The binder covers a strongly acidic face of a PRC-barrel domain-containing protein from Sphingomonadaceae. This surface spans a helix rich in aspartate and glutamate and the neighbouring strands and loops, and the binder meets it mainly with its third and fourth helices.

Target sequence: MNRALFALACSAVLITGCNRADSPSDIAEDKVERDAEAAAAAAGPTPAALGLTEVQLLEADLVGGNGVELGDVKSLVRGADGSVSQLLIEIEDSHPDKFVHVPVAGLQVVRKGNDTDLSTTMTKEQLNALPAVDLTKTQGASGT

Starting binder sequence: SRELNLLMIEISRMLLDIVKDDKSPLAIRLKIVLRRMLRKAERGEKVTLEDIIGLARAVRQVKDAYYDENPDKIKEIEQIMKELRKKWLHANQ

A model of the two together, with the target as the first chain:
């Protein structure tokens, strides 16, 4: 009812609105996507895992045995030796968004039309049972 | 290329349609960002990595705020966003 309160809220919104749009989770997801795509571009045609380049891995969907999409590759996770050992997967249709690590070992490269995807024997229920990855903890949430 | 710009336009218009009648501060900010992206794509400007990241962030923000009222449309937008990202990666090899 009070229009004077709206005027005060507008001033506060101008100051805090710029900062509120950049939540830690948005910053972390942007950084993951930016770093993964920049690294893939720099790696070029060099195979990274499963005989695929980093671009091919980032373009791939994770699919089940019947070809149903289970998730998307968001980034590549490297072991201590620098090799790609796991994939960061966003689970298909998750709300809120859920990310999990899936080992590259055991995945099979499959064709889907002109695309190349990654097949797993895991069910969606098994993927959902994996530990959730908190991107704000793994990608520099402390780096303000 | 022209195909990337058309996908940028499509996603931006679909997101704007979801938020068009909402007067909240988030919706106002989203409309500003999305109209800027739409104009840039309509002019045929080169689609950069920062454009892909910015549009993906807009998709996430719309999903977070409007998913319960628009689940099927948001799923459709996410599929088109995946297509855009894949085509951008392919074109920038």
């Amino acid at each position: 009812m009070n229009r004077a309160l709206f005027a005060l809220a507008c001033s506060a919104v101008l100051i805090t609105g710029c900062n509120r749009a950049d939540s830690p989770s948005d910053i972390a997801e942007d950084k993951v996507e930016r770093d993964a795509e920049a690294a893939a571009a720099a790696a070029g045609p060099t195979p990274a895992a499963l005989g695929l380049t980093e671009v091919q891995l980032l373009e791939a969907d994770l699919v089940g045995g019947n070809g149903v999409e289970l998730g998307d590759v968001k980034s590549l996770v490297r072991g201590a030796d620098g090799s790609v050992s796991q994939l960061l997967i966003e689970i298909e249709d998750s709300h809120p968004d859920k990310f999990v690590h899936v080992p590259v070992a055991g995945l099979q490269v499959v064709r889907k039309g002109n695309d190349t995807d990654l097949s797993t024997t895991m069910t969606k229920e098994q993927l959902n049972a994996l530990p959730a990855v908190d991107l704000t903890k793994t990608q520099g949430a402390s780096g303000t | 290329s022209r195909e990337l710009n058309l996908l940028m336009i499509e996603i931006s218009r679909m997101l704007l349609d979801i938020v068009k009648d909402d007067k909240s501060p988030l919706a106002i900010r989203l409309k500003i960002v999305l109209r800027r992206m739409l104009r840039k794509a309509e002019r045929g400007e080169k689609v950069t990595l920062e454009d892909i990241i910015g549009l993906a962030r807009a998709v996430r923000q719309v999903k977070d705020a409007y998913y319960d009222e628009n689940p099927d449309k948001i799923k459709e937008i996410e599929q088109i966003m995946k297509e855009l990202r894949k085509k951008w990666l392919h074109a920038n090899q």

All structures and binding effects here are computed, and none is an experimental measurement. Each trial mutates the working design, the best binder so far, and is compared with it. Mutated positions always belong to the binder.

## Trial 1: position 57

R57, in helix 3, forms salt bridges with the target's D22 and D30 and rests against D26. Changing R to Q at position 57 is predicted to make binding far worse. No reliable bound structure emerges, so glutamine may be unable to replace arginine's hold on this acidic patch. The starting design stays.

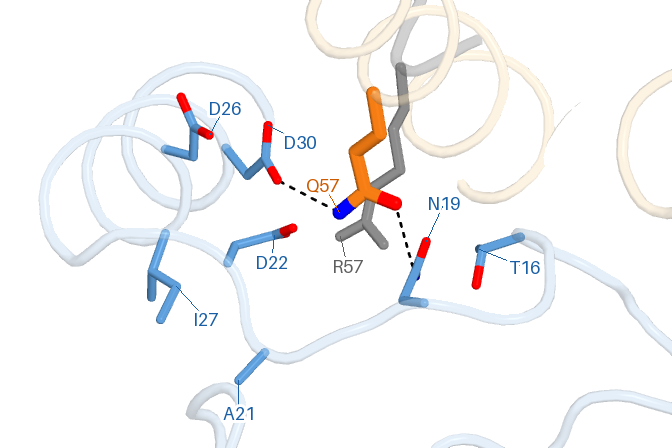
R to Q at position 57 near the target's D22, D26 and D30, with the old side chain gray, the new one orange and target residues blue. Only one of the repeated predictions is pictured each time, with dashes for its possible hydrogen bonds; some don't hold up in repeat predictions, and the text doesn't count them.

## Trial 2: position 60

One turn further on, R60 pairs with the target's D26, E29, D30 and E33. For R to N at position 60, the model expects binding to fall sharply. The binder cannot be placed with confidence, probably because short, neutral asparagine cannot bridge these carboxylates. The mutation is dropped.

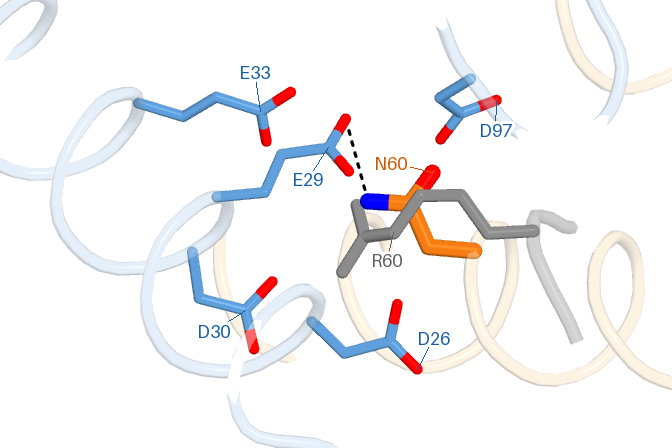
R to N at position 60 beside the target's D26, E29, D30 and E33.

## Trial 3: positions 49, 60 and 82

This trial combines L to H at position 49, R to F at 60 and K to E at 82. L49 leans on the target's E37, R60 sits among the helix acids, and K82 pairs with the target's E69, D72 and E92. The prediction is that binding is far down, with no dependable pose. Losing positive charge on both helices is a plausible cause, and the set is discarded.

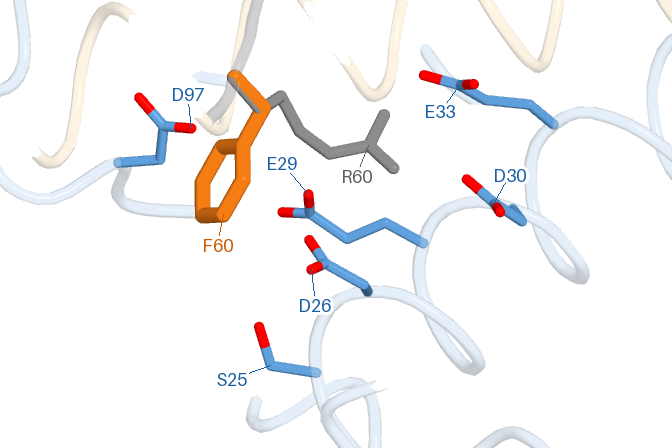
R to F at position 60, overlaid on the earlier pose, near the target's D26, E29, D30 and E33.

## Trial 4: positions 25, 49 and 50

The mutations are P to I at position 25, L to K at 49 and E to K at 50. P25 has no steady contact, L49 touches the target's E37, and E50 pairs with its R34. With these applied, modelled binding weakens greatly. No trustworthy complex remains to show why, but added positive charge evidently does not guarantee a gain. None is kept.

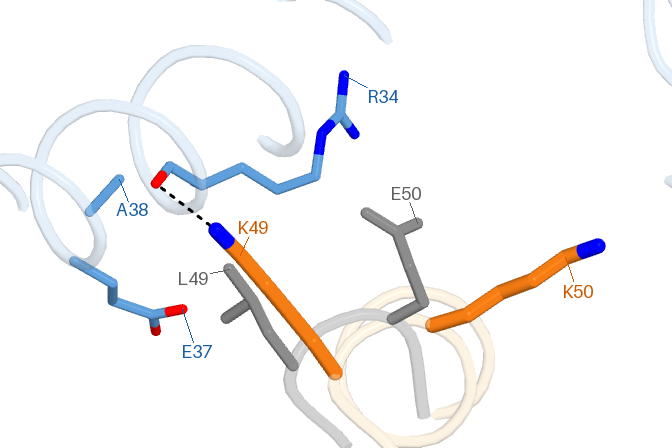
L to K at position 49 and E to K at 50, near the target's R34 and E37.

## Trial 5: position 49

L to A at position 49 shortens the side chain lying against the target's E37. This probably impairs binding. Alanine makes no steady contact, and the binder's R57 also stops packing against the target's D26, suggesting that leucine's bulk helps seat helix 3. Leucine stays.

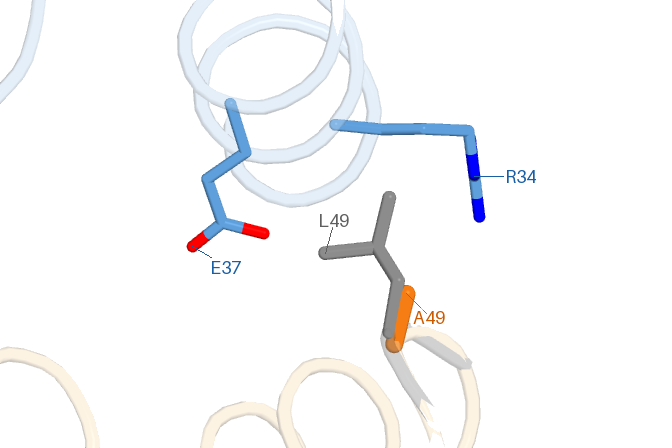
L to A at position 49 beside the target's R34 and E37.

## Trial 6: position 89

L89, in helix 4, lies against the target's E37 and E59. With L to H at position 89, predicted binding improves. Histidine keeps that packing, reaches the target's V55 and hydrogen-bonds to both glutamates. Its polar ring likely suits these carboxylates better than a hydrocarbon does, even though the binder's R60 loses its bridge to the target's E33. This becomes the working design.

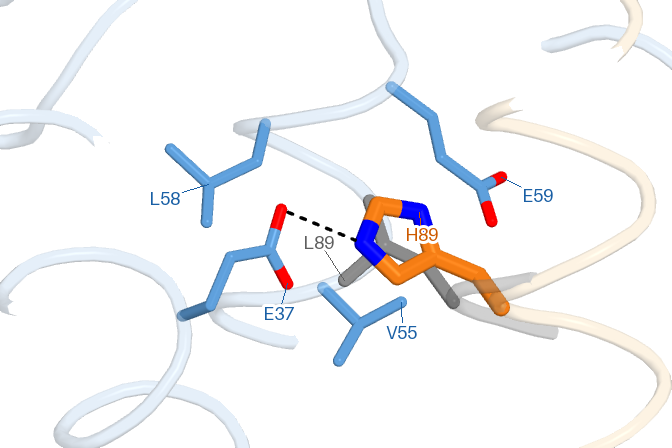
L to H at position 89 among the target's E37, V55, L58 and E59.

## Trial 7: positions 75, 85 and 89

Next come K to R at position 75, R to K at 85 and H to R at 89. K75 pairs with the target's D93, R85 pairs with its E33 near the like-charged K74, and H89 bonds to its E37 and E59. The model expects binding to rise.

R75 and K85 preserve the old contacts, while R89 turns hydrogen bonds into salt bridges. The binder's R60 also regains the target's E33, and its H90 bonds to E59. Charge pairing at 89 is an appealing explanation, but no mutation is isolated. All three carry forward.

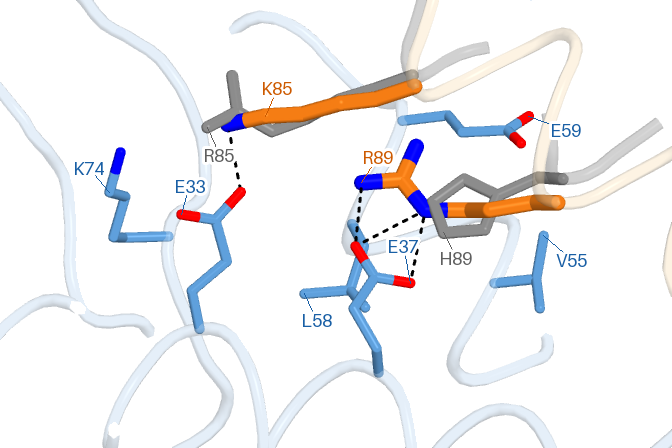
H to R at position 89 and R to K at 85, near the target's E33, E37, E59 and K74.

## Trial 8: positions 57, 75 and 89

R to E at position 57, R to M at 75 and R to I at 89 replace arginines paired, respectively, with the target's D22 and D30, its D93, and its E37 and E59. Predicted binding is far down, and the binder finds no convincing placement. Lost attraction and new repulsion at 57 could both contribute. The arginines stay.

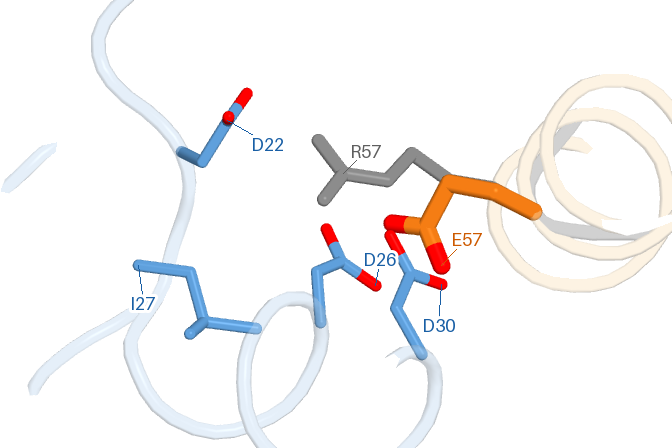
R to E at position 57, overlaid on the earlier pose, near the target's D22, D26 and D30.

## Trial 9: positions 78 and 79

Here E to K at position 78 joins Q to E at 79. E78 sits near the target's like-charged E90 and D97, while Q79 only grazes its E69 and E92. With both applied, computed binding strengthens. K78 forms a salt bridge with the target's E90, whereas E79 lies close to E69 and E92. Turning repulsion into attraction at 78 plausibly outweighs the new mismatch at 79. Both enter the working design.

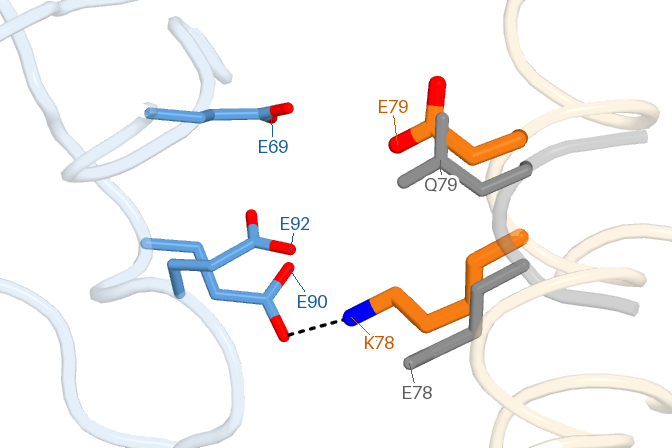
E to K at position 78 and Q to E at 79, near the target's E69, E90 and E92.

## Trial 10: positions 29, 64 and 90

The mutations are R to K at position 29, D to V at 64 and H to A at 90. R29 has no steady partner, D64 brushes the target's H95, and H90 bonds to its E59. Together they probably make little difference to binding. K29 skims the target's R20 and D22, V64 remains marginal, and A90 loses a hydrogen bond that appears dispensable here. The working design is unchanged.

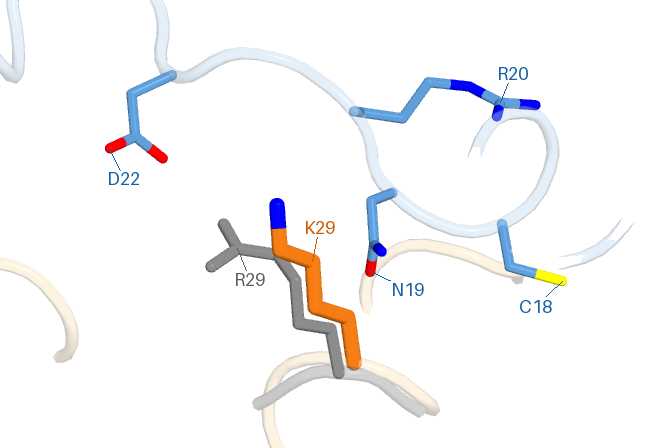
R to K at position 29 near the target's R20 and D22.

## Trial 11: positions 63 and 89

K to R at position 63 accompanies R to I at 89. K63 pairs with the target's E90 and D97 and bonds to its S94 backbone, while R89 bridges its E37 and E59. Predicted binding worsens. R63 keeps the salt bridges but loses the backbone bond, and I89 trades charge pairing for packing against the target's E37, A40, A41 and V55. Either loss could matter, and both mutations are dropped.

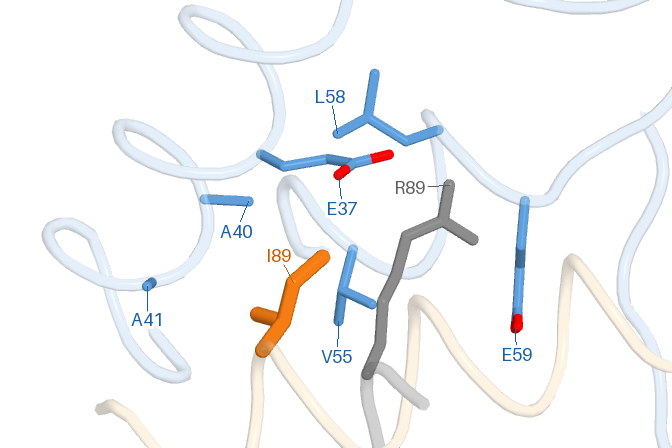
R to I at position 89 among the target's E37, A40, A41, V55 and E59.

## Trial 12: position 64

D to S at position 64 alters a residue that scarcely reaches the target's H95. The model expects binding to hold. Serine's contact is just as faint, which fits a position at the rim of the interface. The change is not adopted.

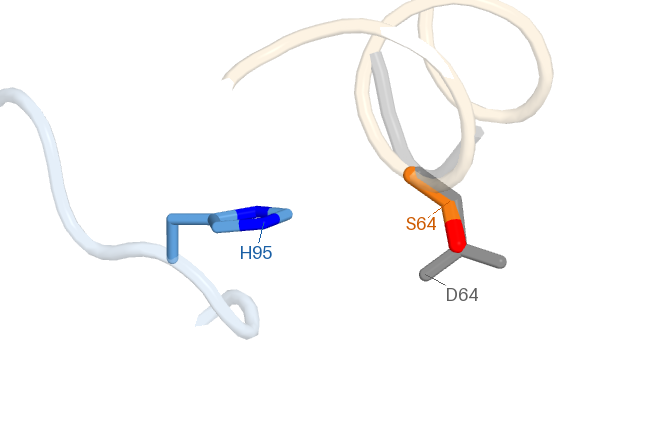
D to S at position 64 beside the target's H95.

## Trial 13: position 57

R to H at position 57 replaces the arginine that bridges the target's D22 and D30 and rests on D26. Predicted binding is essentially flat. Histidine packs against the target's D26 and D30 and hydrogen-bonds to D30. A ring that both packs and bonds may compensate for the lost salt bridges in a way glutamine cannot, although the trials use different backgrounds. The working design keeps arginine.

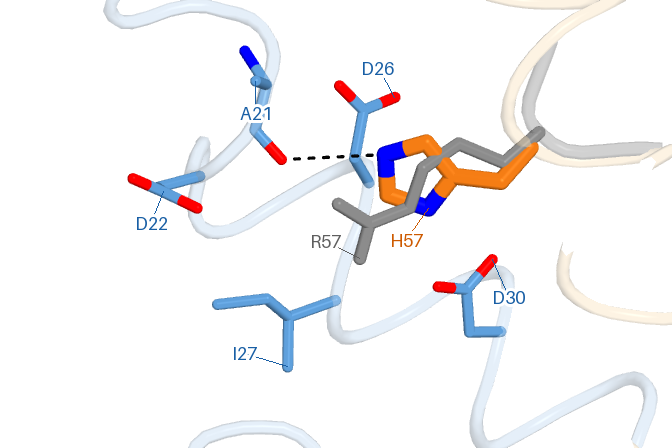
R to H at position 57 near the target's D22, D26 and D30.

## Trial 14: positions 50, 60 and 78

This trial makes E to Y at position 50, R to K at 60 and K to Q at 78. The old residues pair, respectively, with the target's R34, its E29, D30 and E33, and its E90. Modelled binding weakens greatly. All those salt bridges vanish, although K60 still lies against the target's E29. Lysine may lack the broad bonding surface of arginine's guanidinium group, but the other mutations could share the blame. The set is discarded.

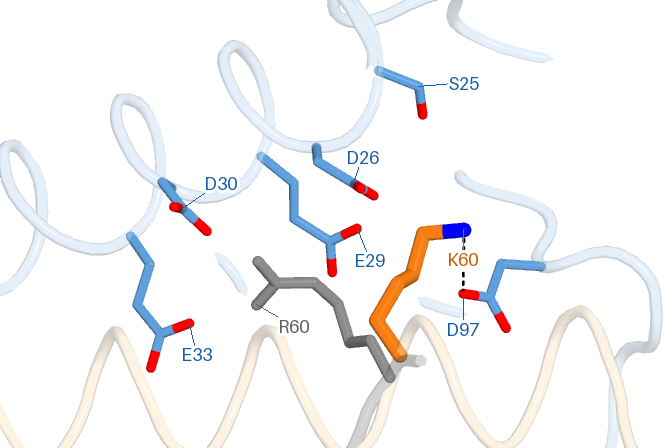
R to K at position 60 near the target's E29, D30 and E33.

## Trial 15: positions 60, 63 and 64

R to E at position 60, K to R at 63 and D to E at 64 all fall in helix 3. R60 holds the target's helix acids, K63 its E90, S94 and D97, and D64 grazes its H95. The combination probably impairs binding severely. E60 and E64 both lie near the target's D97, and R63 retains only its D97 bridge. Crowded negative charge is the likely cause, and nothing is kept.

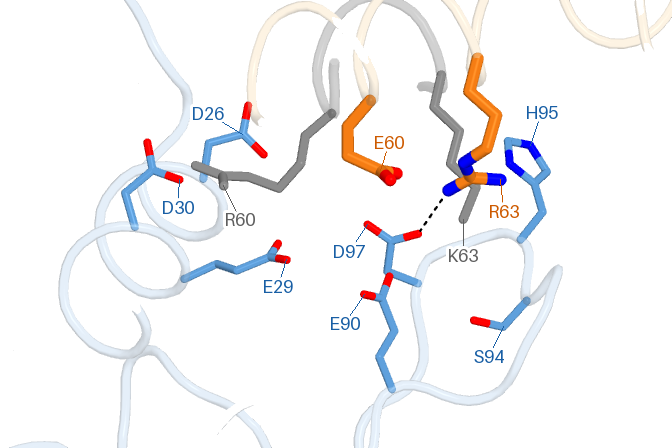
R to E at position 60 and K to R at 63, near the target's D30, E90, S94 and D97.

## Trial 16: positions 49, 67 and 90

The mutations are L to I at position 49, Y to Q at 67 and H to N at 90, where the old residues touch the target's E37, H95 and E59, respectively. Predicted binding becomes much worse. I49 keeps its contact, but Q67 and N90 lose theirs. Since position 90 tolerates alanine in trial 10, suspicion falls on the lost tyrosine packing, though it is not tested alone. The working design stands.

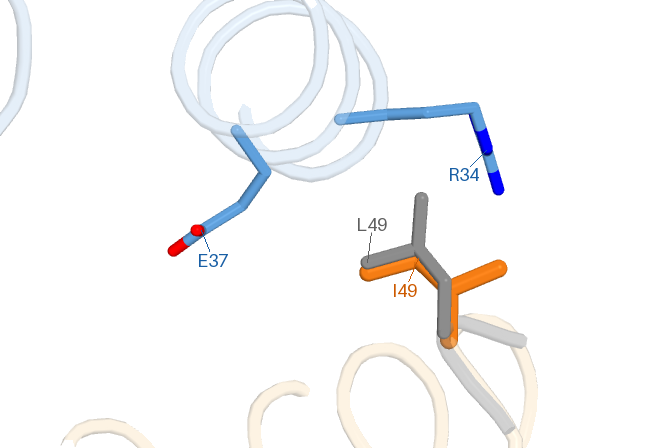
L to I at position 49 beside the target's R34 and E37.

## Trial 17: positions 50, 60 and 89

E to D at position 50, R to F at 60 and R to W at 89 replace the partners of the target's R34, its E29, D30 and E33, and its E37 and E59. The model expects binding to fall steeply and offers no reliable pose. Aromatic rings presumably leave the carboxylates poorly satisfied. These mutations are dropped.

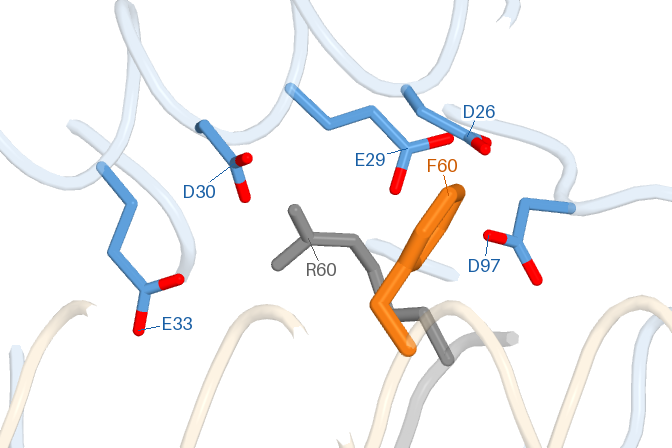
R to F at position 60 near the target's D26, E29, D30 and E33.

## Trial 18: positions 50, 63 and 75

Here the mutations are E to D at position 50, K to Y at 63 and R to D at 75. E50 pairs with the target's R34, K63 with its E90 and D97, and R75 with its D93. Computed binding is far down. D50 keeps its bridge, but Y63 merely rests on the target's H95 and D75 faces the like-charged D93. The binder's K78 also loses the target's E90. Lost charge pairing around this loop probably explains the drop, and none is retained.

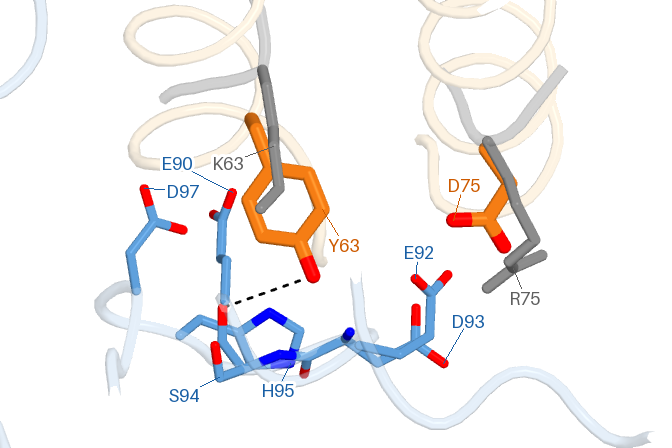
K to Y at position 63 and R to D at 75, near the target's E90, D93, H95 and D97.

## Trial 19: positions 29 and 50

R to H at position 29 comes with E to P at 50. R29 lacks a steady contact, and E50 pairs with the target's R34. Predicted binding persists about unchanged. Neither new residue holds the target steadily, suggesting that the R34 bridge is optional. The working design stays.

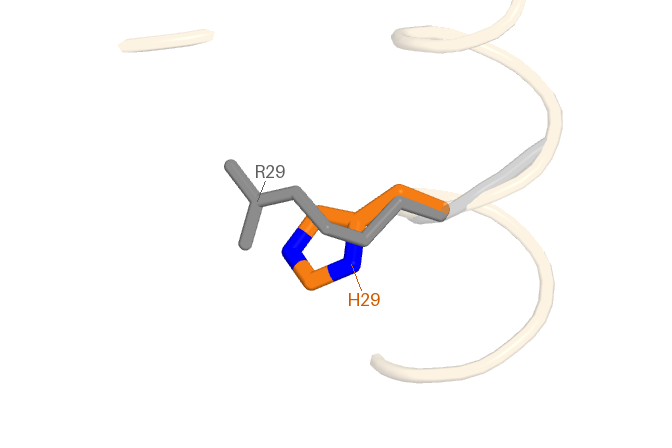
R to H at position 29, with the old binder overlaid on the new pose and no target residue close enough to draw.

## What the target wants

The best design is the one from trial 9, predicted to bind far better than the start, with a confidently modelled interface. It differs from the start in having R75, K78, E79, K85 and R89.

Final binder sequence: SRELNLLMIEISRMLLDIVKDDKSPLAIRLKIVLRRMLRKAERGEKVTLEDIIGLARAVRQVKDAYYDENPDKIREIKEIMKELKKKWRHANQ

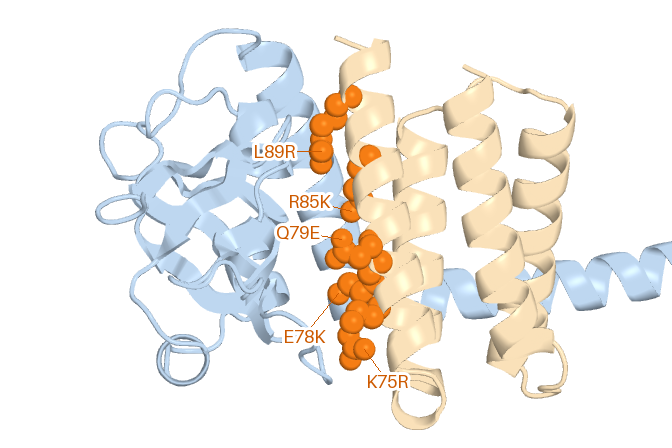
The whole final complex, with the target pale blue, the binder pale orange and side chains that differ from the start as orange spheres.

The predictions favor long, positive side chains placed against specific carboxylates. On helix 3, they favor arginine at 60 for the target's E29, D30 and E33, arginine or histidine at 57 for its D26 and D30, and lysine at 63 for its E90, S94 and D97. Leucine at 49 supplies useful packing, and tyrosine at 67 probably does too.

On helix 4, they favor a polar, preferably positive, residue at 89 between the target's E37 and E59. Basic residues at 75, 78, 82 and 85 meet the target's D93, E90, D72 and E33, though the evidence for these comes from combined mutations. Positions 29, 50, 64 and 90 appear more forgiving. The changes to avoid, by these predictions, are replacing R60, shrinking L49, and putting acidic or hydrophobic side chains where a basic one already pairs with the target.